The target is an endonuclease from the Bacteroidota/Chlorobiota group: MPYYVYITTNPGRSTLFIGMSDNLCEQLNEHYKNRGDRQTFPGRYYCYKLIYYETYKTAQKAIEREKELKKWSHKKKKTLIENENPQWEFINYL

The starting design is a 93-residue minibinder: HIVKKIKKLIDQAIDIFKIMKKAGDPKKSVPKSLKKFFDKLEELIAKASGDTAEILDKGINELEKIADNMKGSSRKIASDLINALQYFKSKLQ

Computed backbone of the complex, before any changes:
Amino acid sequence: MPYYVYITTNPGRSTLFIGMSDNLCEQLNEHYKNRGDRQTFPGRYYCYKLIYYETYKTAQKAIEREKELKKWSHKKKKTLIENENPQWEFINYL
Amino acid sequence: HIVKKIKKLIDQAIDIFKIMKKAGDPKKSVPKSLKKFFDKLEELIAKASGDTAEILDKGINELEKIADNMKGSSRKIASDLINALQYFKSKLQ
């Protein structure tokens, strides 16, 4: 049973959102549907484009990784993304 | 004073977390508070400087402790607010 730790961005690639989900496709659809929703970070900053993800077998490990990534500087997050996705291509799960 | 306003922003997040720990459905209990929090966050990002990073770090650490026991929708909302404060910190000069 996979748990995803993922990074989304806005179309202009200026803002990053770190999340965790057990159903990445549904989560990305929710971010897209909620774009402009001023009550959430990904809605307010239009972070609905997937650019990076990792999988974990347990929710606990995914939560621990999500907490770690959230503490990282923007530069460190960019390095992580660029190691696997150097051109910042949007990953089409939908 | 920008420091006082940032402390108030952190207090707003703490209040949201406490409500969520008590509520059966945080989506009904917190939506107005969430909008208010994000409106204030955007205002402060435009004004704050790097000398406020320590206050944000302390607030984020406190919020993470409160969030440790949260699950489901509350956990997602808590994570969202922590993301927002880390974003705020990343915008400091």

The site combines an aromatic patch (the target's Phe17, Phe41 and Tyr45) with basic side chains (its Arg38, Arg44, Lys67, Lys70 and Lys71). The binder meets it with helices 2, 3 and 4. All structures and binding outcomes here are computed, not measured. Each variant carries substitutions in the binder and is compared with the parent, the best design so far.

True or false: Pro31Lys with Ser90Asp would boost predicted affinity. True, it rises sharply, and this variant becomes the parent. In helix 2, Pro31 only grazes the target's Gln39, whereas lysine packs against it. In helix 4, Ser90 has no lasting contact, whereas aspartate rests on the target's His74. Either substitution, or both, could be responsible.

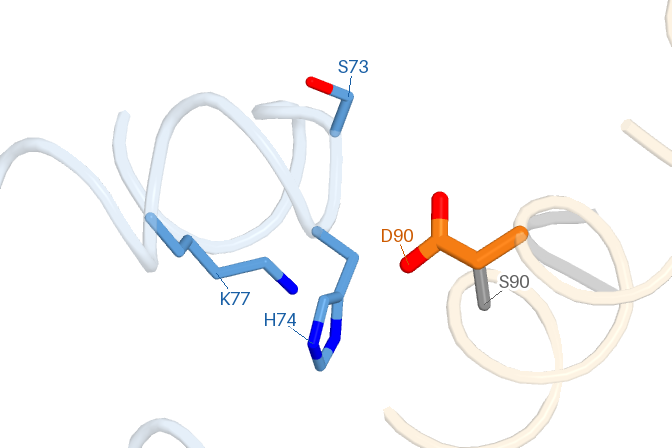
Ser90Asp beside the target's Ser73, His74 and Lys77, with the old side chain gray, the new one orange and target residues blue. Here and below, any dashes link polar atoms that lie close in one sampled model; the description keeps to bonds found in a majority of the models.

Does Phe38Glu weaken predicted binding? Yes, greatly. Phe38, in helix 2, lies against the target's Gln39, Thr40, Phe41 and Arg44, and with glutamate the binder cannot be placed reliably. A nearby arginine apparently does not make an acid a substitute for the ring.

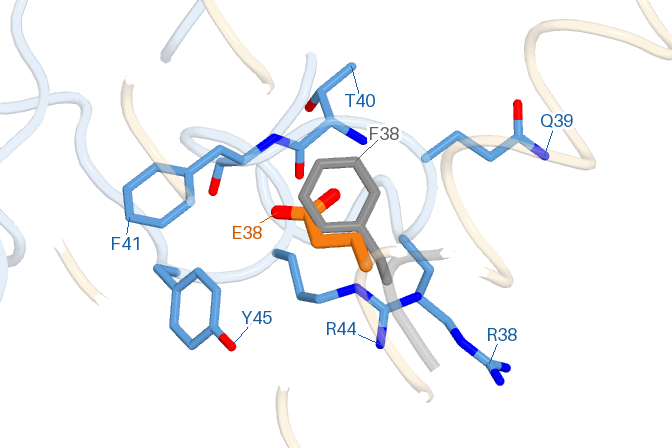
Phe38Glu, laid onto the parent's pose, with the target's Gln39, Thr40, Phe41 and Arg44.

Is Asn83Asp expected to increase affinity? No; a large decrease is expected. Asn83, in helix 4, packs on the target's Phe17 and Lys70 and hydrogen-bonds to its Ile18 backbone. The variant's pose is uncertain, but aspartate has no amide hydrogen to donate and would probably bury a charge.

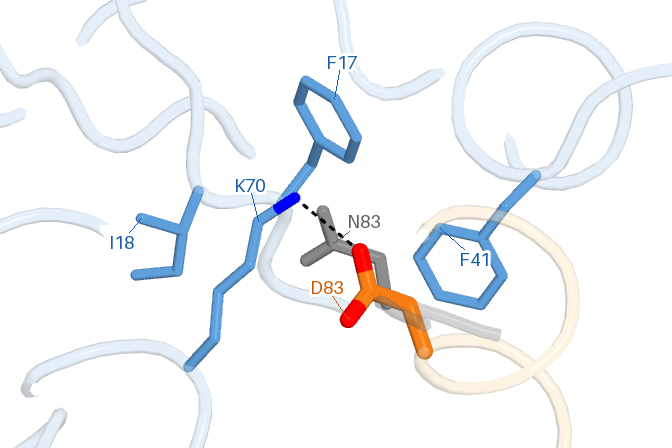
Asn83Asp with the target's Phe17, Ile18, Phe41 and Lys70.

Might the Lys76Tyr and Ala84Leu variant be expected to bind more poorly? Yes, much more poorly. Both positions are in helix 4. Tyrosine gives up Lys76's hydrogen bond to the target's Gln27 and only brushes the surface. Leucine extends Ala84's contact with the target's Phe41 to Tyr45, but the binder's Phe38 loses Phe41. Crowding is plausible, though neither substitution is tested alone.

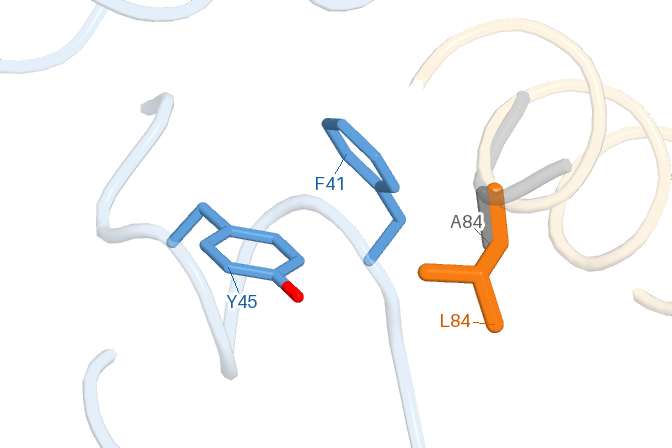
Ala84Leu with the target's Phe41 and Tyr45.

True or false: Tyr87Ser would raise predicted affinity. False; it falls steeply. Tyr87, in helix 4, covers the target's Thr15, Phe41 and Tyr45. Serine is probably too small to do so, and no dependable pose emerges.

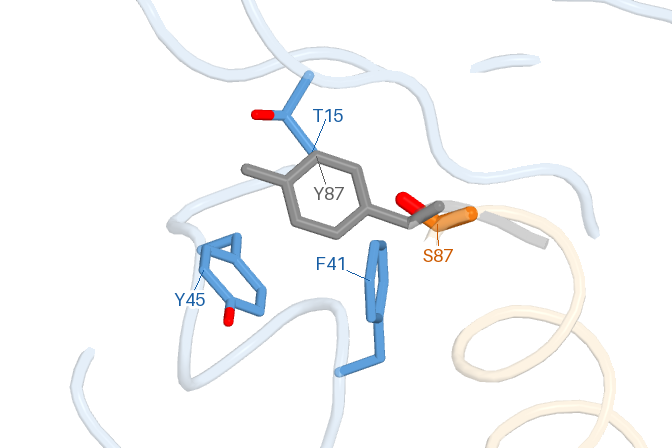
Tyr87Ser with the target's Thr15, Phe41 and Tyr45.

Does Tyr87Arg make a weaker binder in the model? Yes, far weaker, again without a trustworthy pose. Arginine has length, but it brings a charge and lacks the aromatic ring. Together, the two replacements suggest that the target's Phe41 and Tyr45 favor a broad, uncharged partner.

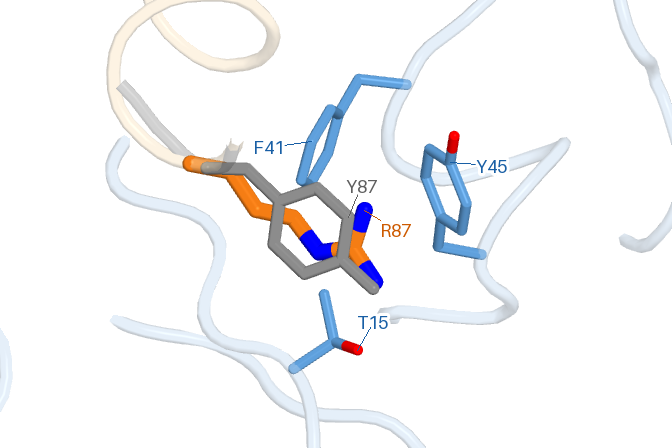
Tyr87Arg with the target's Thr15, Phe41 and Tyr45.

Is Lys35Gly expected to increase affinity? No; little change is expected, and the parent stays. Lysine and glycine alike only skim the target's Arg38, Gln39 and Arg44 from helix 2, so the lysine seems to contribute little.

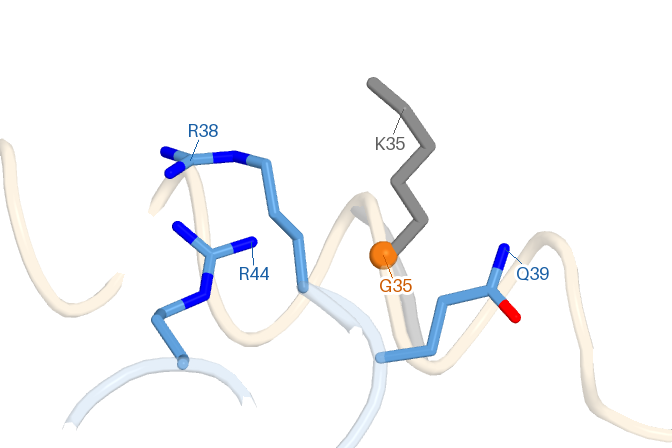
Lys35Gly near the target's Arg38, Gln39 and Arg44.

Might Lys35Arg with Phe38Val be expected to bind more poorly? Yes, far more poorly. Arg35 makes closer contact than lysine, packing on the target's Arg38 and Gln39 and forming a backbone hydrogen bond with Arg44. Val38, however, keeps only Arg44 of the ring's partners. The missing ring is the likelier cause, given Phe38Glu, but the pair leaves this unproven.

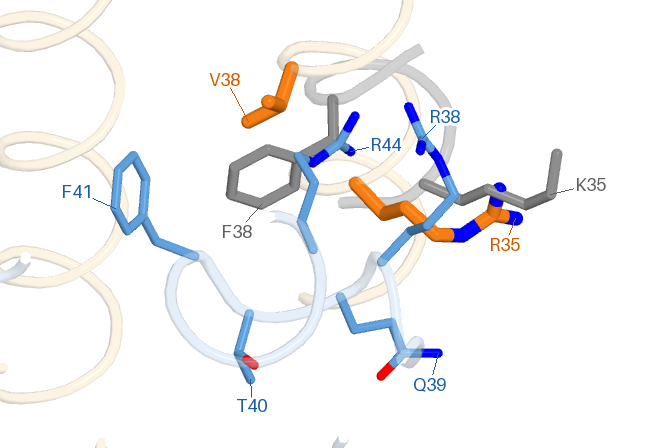
Lys35Arg and Phe38Val with the target's Arg38, Gln39, Phe41 and Arg44.

True or false: Ser79Asp with Gln86Met would improve predicted affinity. False; it drops heavily, and the pose becomes unreliable. In helix 4, Ser79 hydrogen-bonds to the target's Glu66 and Lys70, while Gln86 lies against its Lys70 and Lys71. Aspartate might repel Glu66, and methionine removes a polar group near the lysines. Their effects cannot be separated.

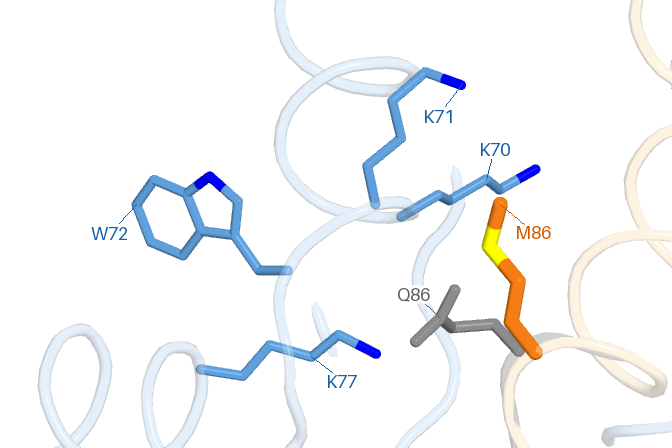
Gln86Met with the target's Lys70, Lys71, Trp72 and Lys77.

Does Ile45Glu weaken modelled binding? Yes, it is weaker. The binder's Ile45, in helix 2, hardly reaches the target's Tyr45, while glutamate hydrogen-bonds to it. The contacts do not explain the decline; the isoleucine may help pack the binder's own helices.

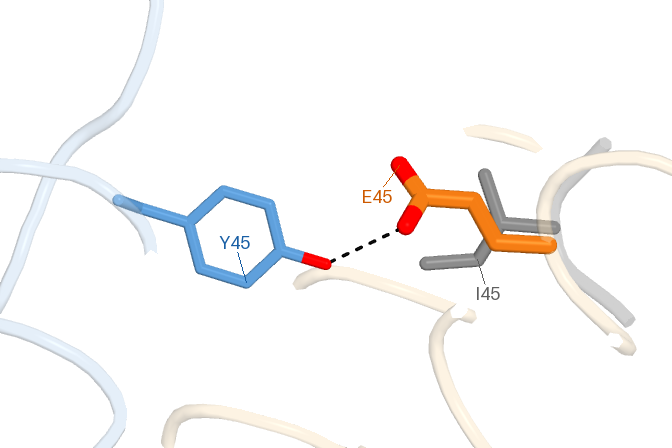
The binder's Ile45Glu beside the target's Tyr45.

Is Ala67Glu expected to increase affinity? Yes, an increase is expected, and this variant becomes the parent. The binder's Ala67, in helix 3, has no steady partner, but glutamate forms a salt bridge with the target's Lys70. That pairing presumably outweighs the new proximity of the binder's positive Arg75 to the same lysine.

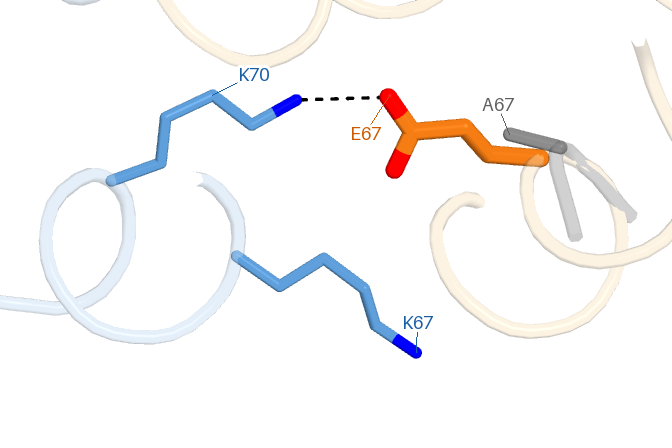
Ala67Glu with the target's Lys67 and Lys70.

Might the Asp80Tyr variant be expected to bind more poorly? No; binding should be similar, and the parent is kept. Asp80, in helix 4, touches the target's Thr40 and Phe41 and hydrogen-bonds to the Phe41 backbone. Tyrosine instead packs on the target's Phe17, Thr40 and Pro42, and polar contacts form elsewhere. Gains and losses seem to cancel.

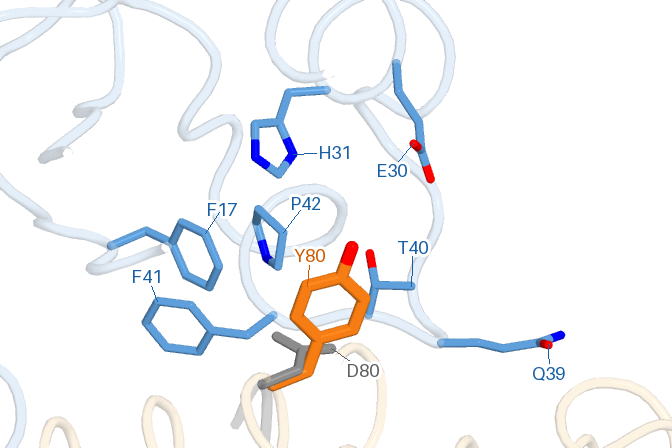
Asp80Tyr with the target's Phe17, Thr40, Phe41 and Pro42.

True or false: Phe38Tyr would boost predicted affinity. False; it goes down. Tyrosine keeps the ring's packing and adds a hydrogen bond to the target's Phe41 backbone, but the binder's Asp80 loses its own bond there and its contact with Thr40. The hydroxyl may simply displace an existing partner. Keeping the ring could explain why the loss is milder than with glutamate.

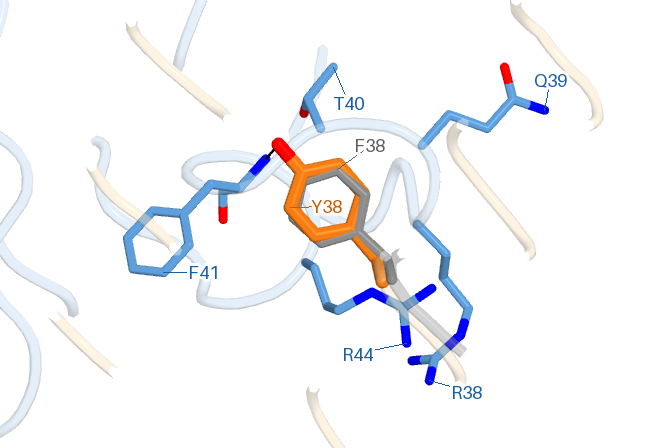
Phe38Tyr with the target's Gln39, Thr40, Phe41 and Arg44.

Does Glu64Asp make a weaker binder in the model? No, a stronger one, which becomes the parent. In helix 3, Glu64 packs on the target's Lys71 and forms a salt bridge with it. Aspartate keeps both interactions and adds a salt bridge and a backbone hydrogen bond with the target's Lys67. The binder's Ile60 also settles against Lys71, so the shorter acid may allow a closer fit.

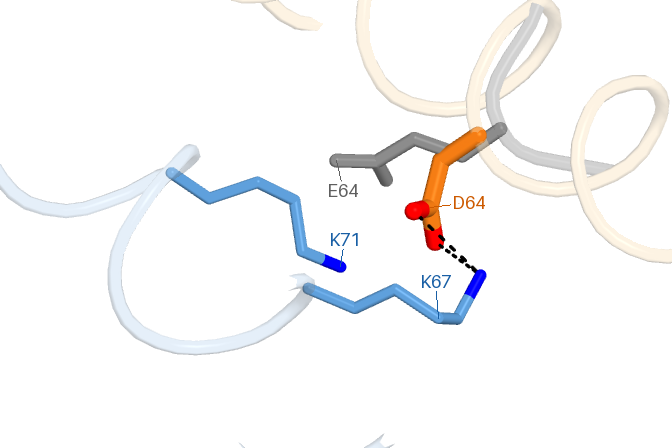
Glu64Asp with the target's Lys67 and Lys71.

Is Ser73Lys expected to increase affinity? No; essentially no change is expected, and the parent stands. Neither serine nor lysine at this helix 4 position holds a contact with the target, so the added charge probably has nothing to act on.

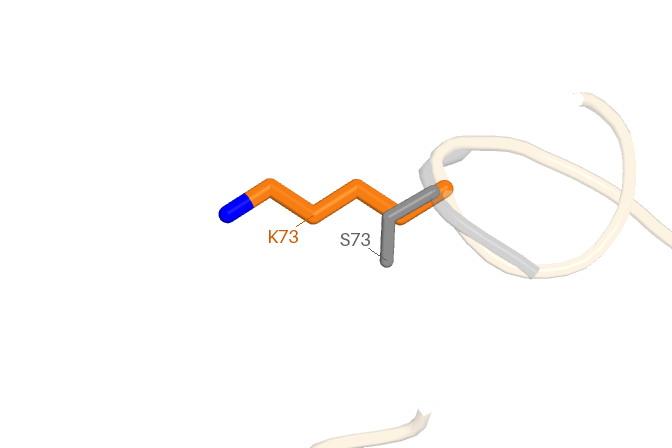
The binder's Ser73Lys, with no target residue near enough to draw.

Might Gln12Lys with Lys27Glu be expected to bind more poorly? No; binding should be about the same, and the parent remains. These positions, in helices 1 and 2, have no steady target contact before or after, which fits the unchanged outcome.

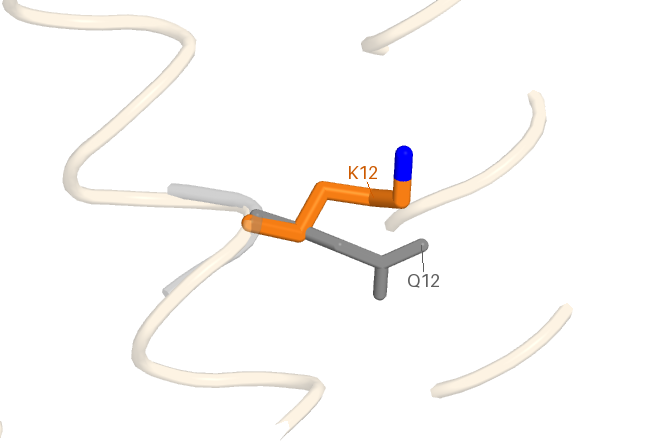
Gln12Lys, with no target residue close enough to show.

The best design overall carries Pro31Lys, Glu64Asp, Ala67Glu and Ser90Asp. It is predicted to bind far better than the start, with a confidently modelled interface: HIVKKIKKLIDQAIDIFKIMKKAGDPKKSVKKSLKKFFDKLEELIAKASGDTAEILDKGINELDKIEDNMKGSSRKIASDLINALQYFKDKLQ

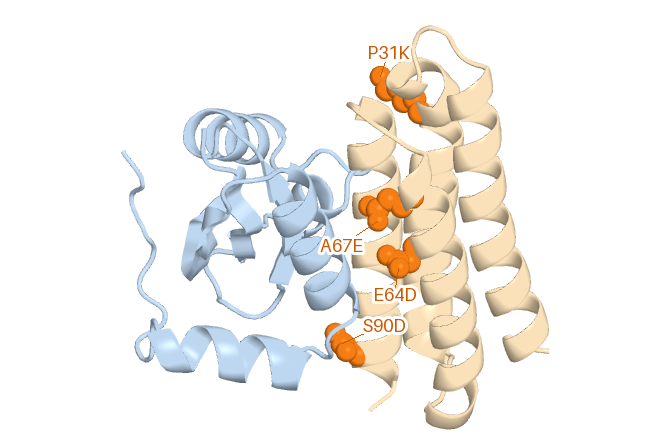
The final complex, with the target pale blue, the binder pale orange and the side chains changed from the start as orange spheres.

The predictions favor a binder that covers the target's Phe41 region with rings, phenylalanine at binder position 38 and tyrosine at 87, and offers a neutral amide at 83 to the target's Ile18 backbone. They favor acids toward the target's lysines: aspartate at binder position 64 for Lys67 and Lys71, and glutamate at 67 for Lys70. The binder's Lys31 and Asp90 are favored as a pair. Its Lys76, Ser79, Ala84 and Gln86 are safest kept, though the evidence comes only from paired substitutions, while position 80 accepts aspartate or tyrosine.

The predictions argue against removing either ring, adding a hydroxyl at binder position 38, or placing an acid at its positions 45 or 83. An extra hydrogen bond is not enough by itself, and changing surface charges away from the site is expected to do little.